Scientist: The target is a calmodulin-like protein from Hydra vulgaris: MGSLSESLIAELRETFDLIDKNGSGTISKKDLETLFRGLGVSISSDEIDRIIKEVDSNNDGKIDFEDFVKIMAKQKKEENNEDIKKAFDVFDKDGNGKITAAELKITMQTLGEELNNEEIDEMIQEADLDGDGEINYKEFERMMKK
The starting minibinder is: MSREIRRLLWKIFAALVLIKEAAKENNYKGMLRNAIKGAQLKREFDDALREEREREREERRRRRR

The predicted pose of the binder on its target:
């Protein structure tokens, strides 16, 4: 692990504390259950066990700050771009290179979110630089990087 | 809904989508990374929404009083 700036470390500590609600100094399996539940994402006990196994370098069944830093710090620019493309492709259900209001609504419903048509249209309008009512990859990428 | 809130919603939903995509790929580190990003964004969203509701409440009081 390379040297990290103090501002980055402070940001990571704040995020760690958000998840470590008891202030125990480690992120437990229960903390992860709470994290995913708070986002509305279904996750199994087996998936949490595998997450911990992949991240927990000292095999104590908990994620310490060093493990957390490895996961969160120095994410490469190329990895961020891959994630943006992946997300865009999920929103672009028919693969035509554009995200429509209908596709956004379907994706939100799949995530368990209920947005009305006006809210959906407002999200499209925020990203839609050329005013064509749809969102291309460039518009999506620009919004995600802000 | 403010521009800031709309951008946060896009970022939150992208994070949620990426958690599910990571799960399909058995990318457990990616699942965790995106869940953490989602939690950060949700905190920012809640803060921004609270500020917007306070502005609206103050604006209504000015019109009624």
């Amino acid at each position: 692990m390379g040297s990290l700036s103090e501002s980055l470390i402070a940001e990571l500590r704040e995020t760690f504390d958000l998840i470590d609600k008891n202030g125990s100094g480690t992120i437990s399996k229960k903390d992860l259950e709470t994290l995913f539940r708070g986002l509305g994402v279904s996750i199994s006990s087996d998936e949490i066990d595998r997450i911990i196994k992949e991240v927990d370098s000292n095999n104590d069944g908990k994620i310490d700050f060093e493990d957390f830093v490895k996961i969160m710090a120095k994410q490469k620019k190329e990895e961020n771009n891959e994630d943006i493309k992946k997300a865009f492709d999920v929103f672009d259900k028919d693969g035509n290179g554009k995200i429509t209001a209908a596709e956004l609504k379907i994706t939100m419903q799949t995530l368990g979110e209920e947005l009305n048509n006006e809210e959906i249209d407002e999200m499209i309008q925020e990203a839609d630089l050329d005013g064509d009512g749809e969102i291309n990859y460039k518009e999506f990428e620009r919004m995600m990087k802000k | 809904m403010s521009r800031e809130i709309r951008r946060l919603l896009w970022k939150i939903f992208a994070a949620l989508v990426l958690i599910k995509e990571a799960a399909k790929e058995n990318n457990y580190k990616g699942m965790l990374r995106n869940a953490i990003k989602g939690a950060q964004l949700k905190r920012e969203f809640d803060d921004a929404l609270r500020e917007e509701r306070e502005r609206e409440r103050e604006e209504r009081r000015r019109r009624r009083r």
All structures and binding changes here are computed, not measured.

Say what the binder mutations E21→D/M31→I/L32→Y/I36→K do to the interaction.

Colleague: They loosen it greatly in the prediction, leaving no reliable pose. Originally, binder L32 touches target I51 and V55, and binder I36 meets target I19, F68 and M72. Bulk or charge may suit these greasy patches poorly, but no mutation is isolated.

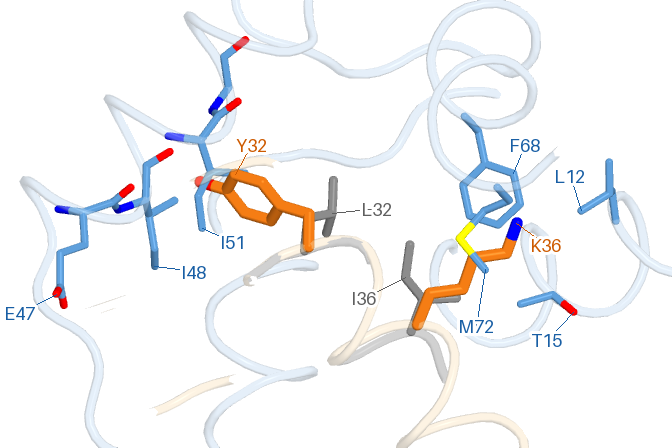
L32→Y/I36→K overlaid on the earlier pose, old side chains gray and new orange, with target residues including I51 and F68 in blue. Only one of the repeated predictions is pictured each time, with dashes for its possible hydrogen bonds; the text follows the consensus of the predictions, so the two can differ.

Scientist: Is binding impaired by F13→D/Q40→R?

Colleague: No, predicted binding is enhanced, and this becomes the running best. On helix 2, position 40 trades a hydrogen bond with target T15 for a salt bridge with target E11. On helix 1, D13 gives up most of phenylalanine's packing around target M108, L111 and M123. The bridge may compensate, though the contacts don't fully explain the gain.

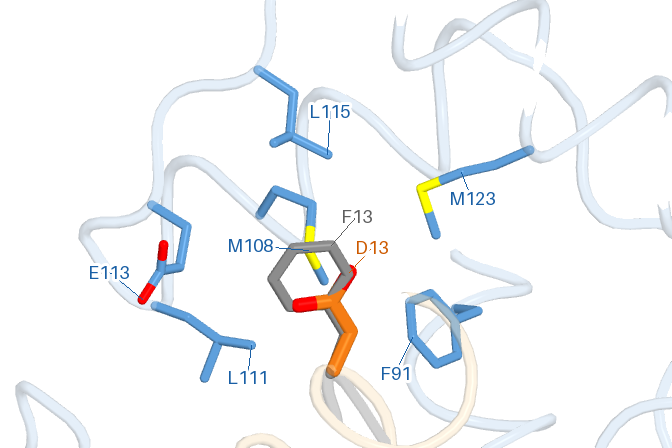
F13→D beside target M108, L111 and M123.

Scientist: How's binding affected by R3→A/L18→Q?

Colleague: Negatively, as modelled. Binder A3 loses the salt bridge to target E126. Position 18 exchanges packing against target D83, K86 and A87 for a hydrogen bond to D83's backbone. Either loss could matter.

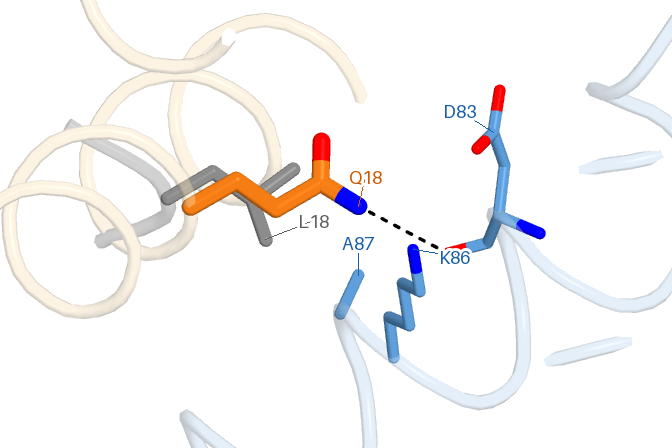
L18→Q beside target D83, K86 and A87.

Scientist: In what direction, if any, would K29→N/L32→A move binding?

Colleague: Downward, by prediction. Binder K29 rests against target E54 and I71, and binder L32 against target I51 and V55. Their shorter replacements only graze the surface, suggesting that reach matters.

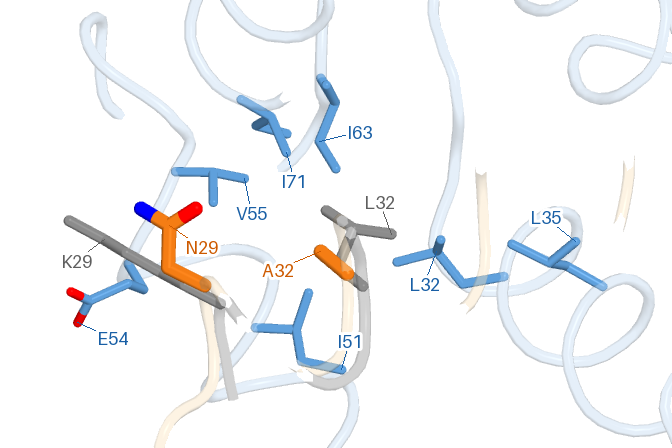
K29→N/L32→A near target I51, E54, V55 and I71.

Scientist: Rate R7→H/E25→G/R33→K/A35→P: helps, hurts, or neutral?

Colleague: Hurts badly, with no dependable pose predicted. Binder R7 and E25 supply salt bridges to target E126 and K86, and both are replaced. Proline may also disrupt helix 2 where it meets target L35 and F36.

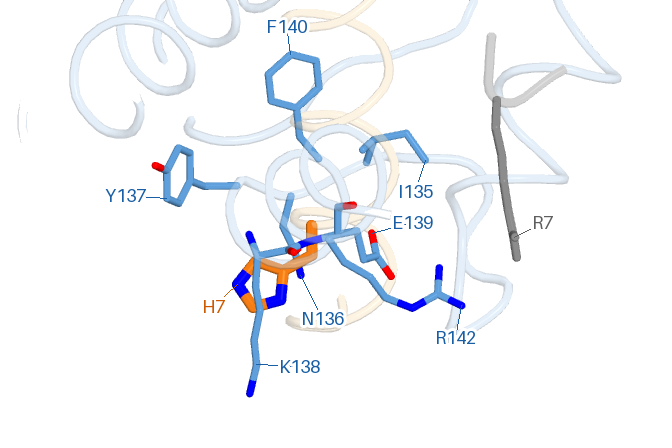
R7→H overlaid on the earlier pose, near target F140 and R142.

Scientist: Say what L18→M/M31→K does to the interaction.

Colleague: It loosens the modelled interaction severely, and no convincing pose emerges. Binder M31 lies near target F36, I43 and I51, hydrophobic company that may disfavor lysine. Changing binder L18 could also contribute.

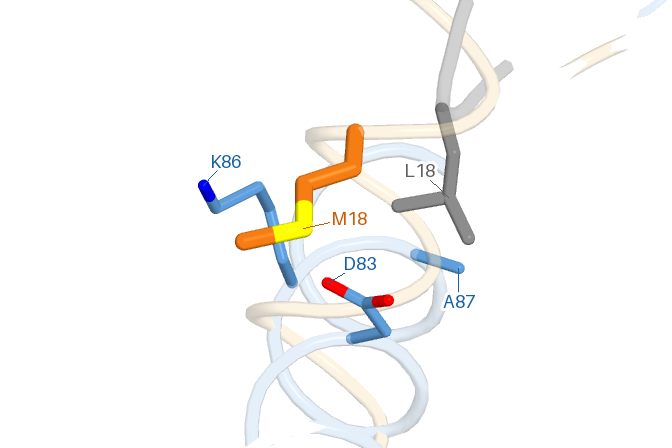
L18→M overlaid on the earlier pose, near target D83, K86 and A87.

Scientist: Is binding impaired by W10→V/D13→V/R33→F/K37→S?

Colleague: Yes, heavily, in the prediction. Binder W10 fills a pocket including target L104, M123, I135 and F140, and hydrogen-bonds to M123's backbone. Valine there reaches only target M143 and M144. Position 37 also loses its hydrogen bond to target Q75. These losses apparently outweigh new packing by binder V13 and F33.

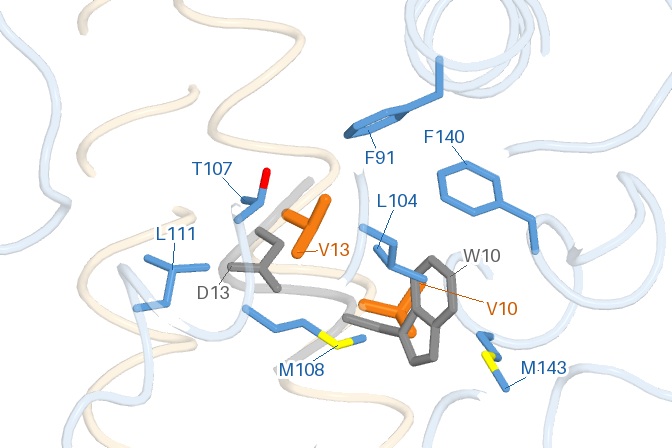
W10→V/D13→V among target F91, L104, L111 and M143.

Scientist: How's binding affected by R3→S/W10→F/A35→I/K37→A?

Colleague: It's predicted to suffer. Phenylalanine keeps contact with target L104, I135 and M143, but fills less of the pocket and lacks tryptophan's hydrogen-bonding NH. Binder positions 3 and 37 also lose their links to target E126 and Q75, so the cost may be shared.

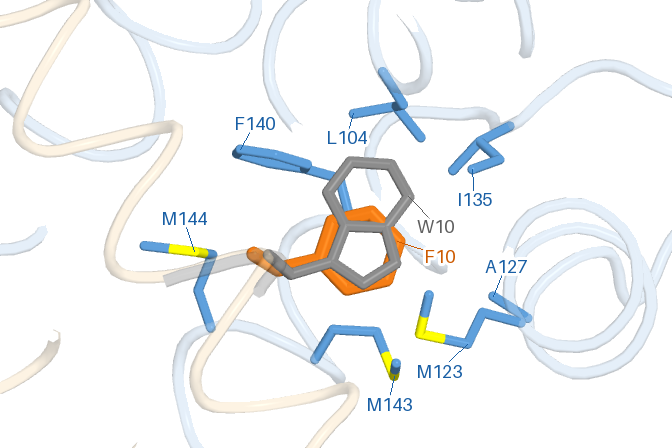
W10→F among target L104, I135 and M143.

Scientist: Which way, if any, would L18→F/E21→K move binding?

Colleague: Downward, as computed. Binder F18 touches target I84 instead of K86. Binder K21 keeps contact with target V90 but also meets target K86, where a second positive charge may be unwelcome.

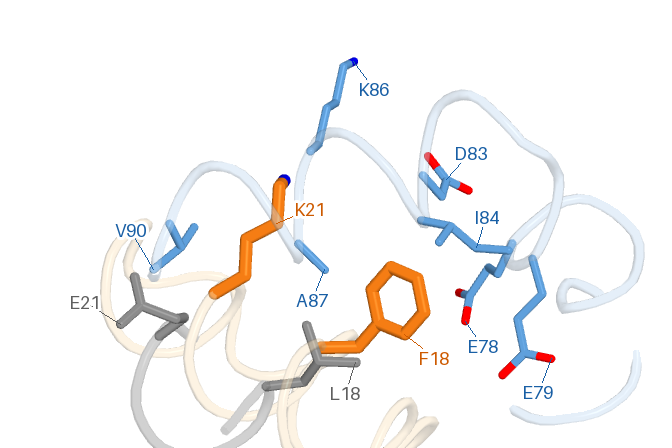
L18→F/E21→K near target I84, K86 and V90.

Scientist: Does Y28→I/K37→R help, hurt, or neither?

Colleague: It hurts predicted binding. Isoleucine retains packing against target R50, I51 and E54, but loses tyrosine's hydrogen bond to R50. Position 37 swaps its hydrogen bond with target Q75 for a salt bridge with target D83, apparently without making up the difference.

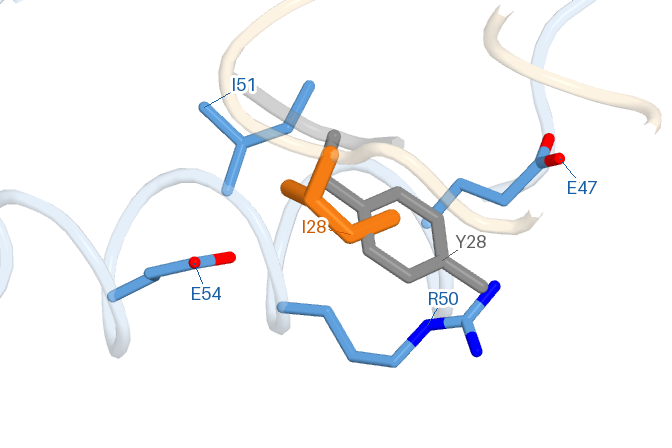
Y28→I beside target R50, I51 and E54.

Scientist: Say what K20→R/E21→R/Y28→H/A35→Y does to the interaction.

Colleague: It loosens it sharply in the model. Binder positions 20 and 28 lose hydrogen bonds to the target's T110 backbone and R50, though R21 gains one to target K86's backbone. Bulky Y35 may displace helix 2, since binder K29 also loses its packing.

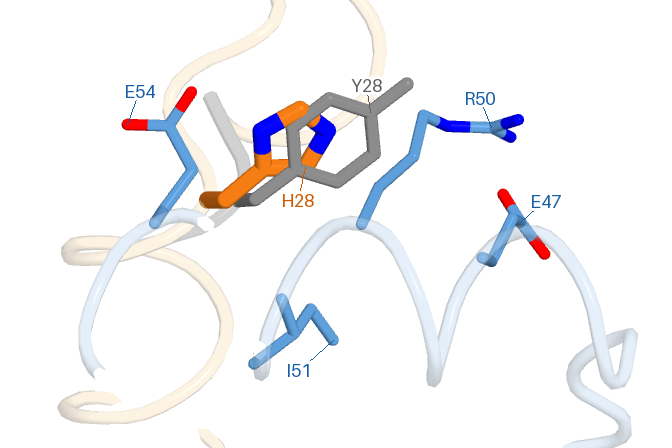
Y28→H beside target R50, I51 and E54.

Scientist: Is binding impaired by L9→Y/M31→Q?

Colleague: No, predicted binding is preserved. Binder Y9 adds a hydrogen bond to target E113, and Q31 rests on target I51. Losses elsewhere, including binder W10's contact with target M144, may offset that. Neither mutation is kept.

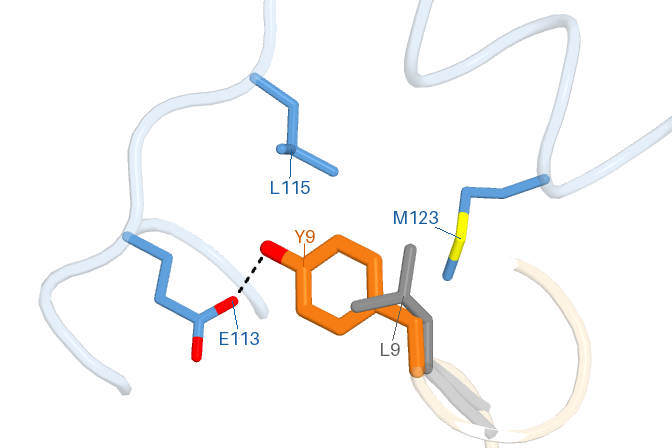
L9→Y beside target E113, L115 and M123.

Scientist: How's binding affected by L18→R/R43→H?

Colleague: Negatively, by prediction. Binder position 43 still touches target L18, but arginine at binder 18 loses target K86 and A87, keeping only D83. Leucine's compact, uncharged shape probably fits better.

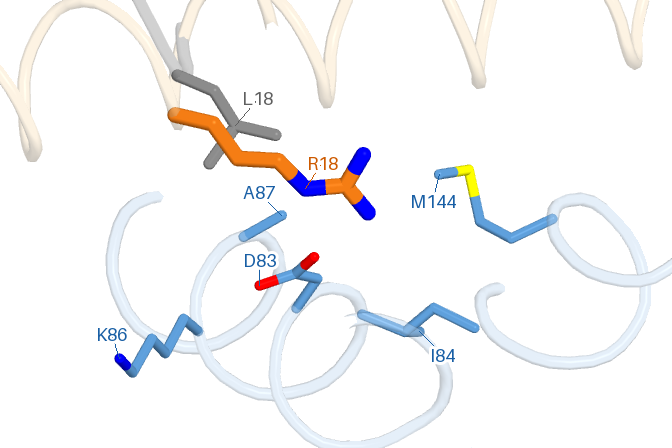
L18→R beside target D83, K86 and A87.

Scientist: In what direction, if any, would R3→F/R6→E/L18→F/R40→F move binding?

Colleague: Downward, in the model. Binder positions 3, 6 and 40 find new packing, but their salt bridges to target E126 and E11 disappear. These acidic patches seem to prefer positive partners.

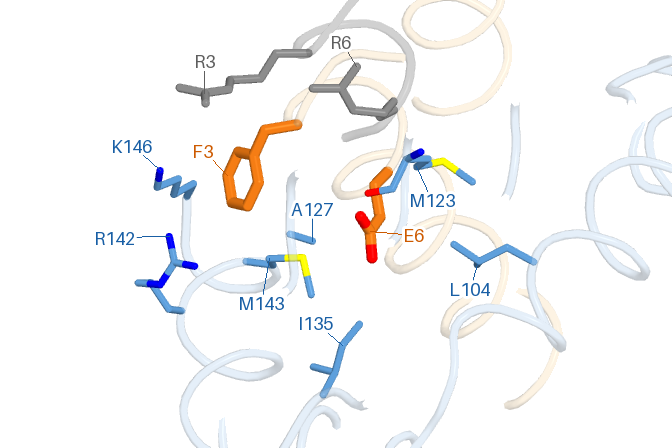
R3→F/R6→E near target M123, R142 and M143.

Scientist: Rate L9→H/R33→Y/I36→A/G38→A: helps, hurts, or neutral?

Colleague: Helps predicted binding, and all four join the running best. Binder H9 hydrogen-bonds to target E113 and adds packing against target M108 and L115. Binder Y33 gains target K76 and a hydrogen bond to target E79. Binder A38 meets target L39 and may steady the helix, while A36 loses target I19. No single mutation can take the credit.

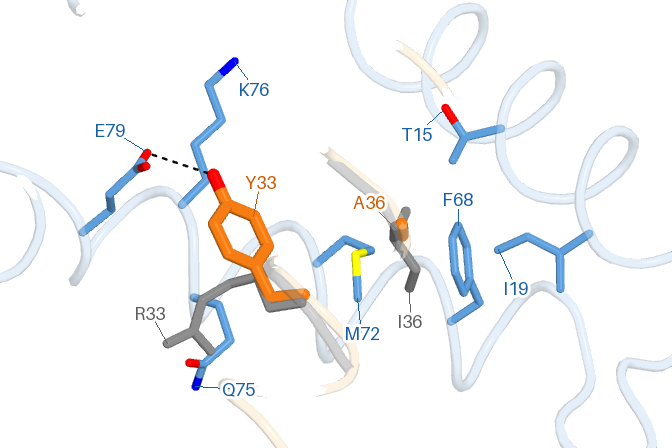
R33→Y/I36→A near target F68, M72 and E79.

Scientist: Say what V17→I/A23→K does to the interaction.

Colleague: Nothing notable; the modelled interaction holds. Like valine, binder I17 touches target A87, V90, F91 and L111. Binder K23 adds a salt bridge to target E47 without evident benefit. The running best stands.

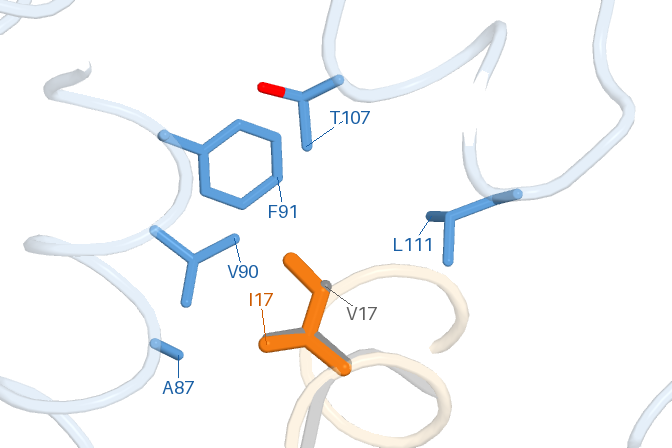
V17→I among target A87, V90, F91 and L111.

Scientist: Is binding impaired by V17→I/M31→L?

Colleague: No, it's expected to be preserved. Position 17 keeps its partners, and binder L31 extends contact from target I43 to F36 and I51. These conservative swaps seem tolerated, but aren't carried forward.

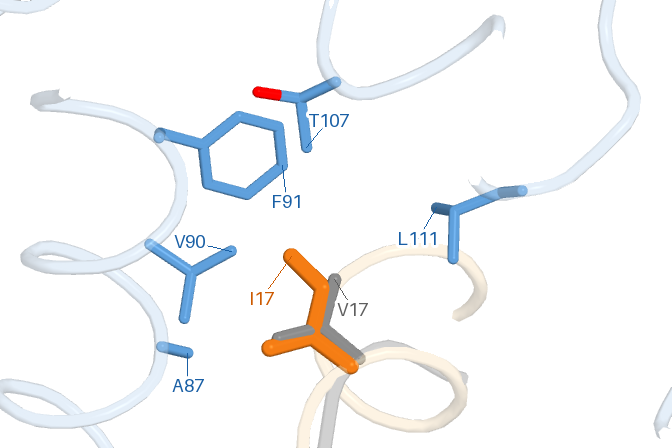
V17→I beside target V90, F91 and T107.

Scientist: How's binding affected by G30→A/A39→K?

Colleague: It isn't, really, in the prediction, so neither is kept. Binder position 30 still only brushes target Q75. Binder K39 packs against target L18 and L35, but repulsion from target K21 may cancel the benefit.

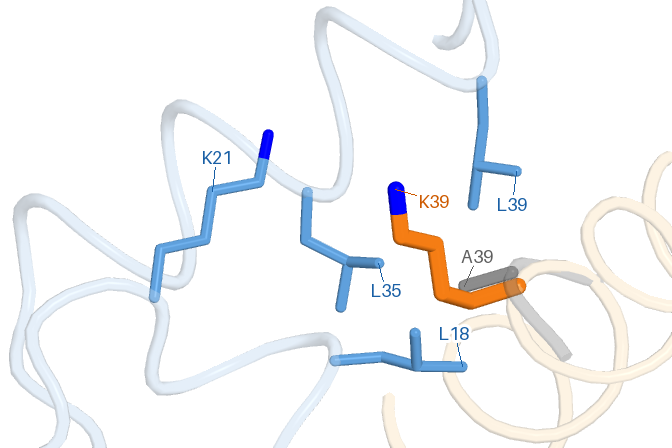
A39→K near target L18, K21 and L35.

Scientist: Which design is best overall?

Colleague: The predictions favor the one carrying L9→H/F13→D/R33→Y/I36→A/G38→A/Q40→R: MSREIRRLHWKIDAALVLIKEAAKENNYKGMLYNAAKAARLKREFDDALREEREREREERRRRRR

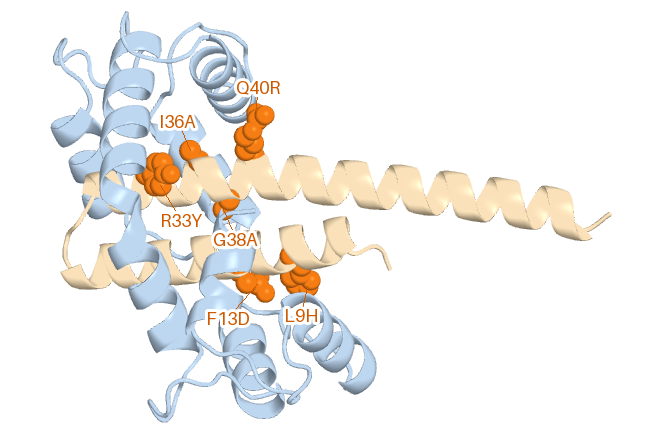
The final complex, target pale blue and binder pale orange, with side chains changed from the start as orange spheres.

Scientist: What does this target want from a binder?

Colleague: The predictions favor hydrophobic packing flanked by positive charge. On binder helix 1, that means tryptophan at 10, valine or isoleucine at 17, leucine at 18, and arginines at 3, 6 and 7 facing target E122 and E126. On helix 2, they favor tyrosine at 28, long side chains at 29 and 32, alanine at 35, and arginine at 40 facing target E11 and E14. Hydrogen-bonding rings at binder 9 and 33 accompany a gain, while 13 and 36 needn't be large.

Because the mutations come in groups, these preferences are inferences. The predictions argue against shrinking binder W10, replacing its L18, removing the arginines that bridge to target E126 and E11, or putting lysine at 31 or 36, or proline or bulk at 35.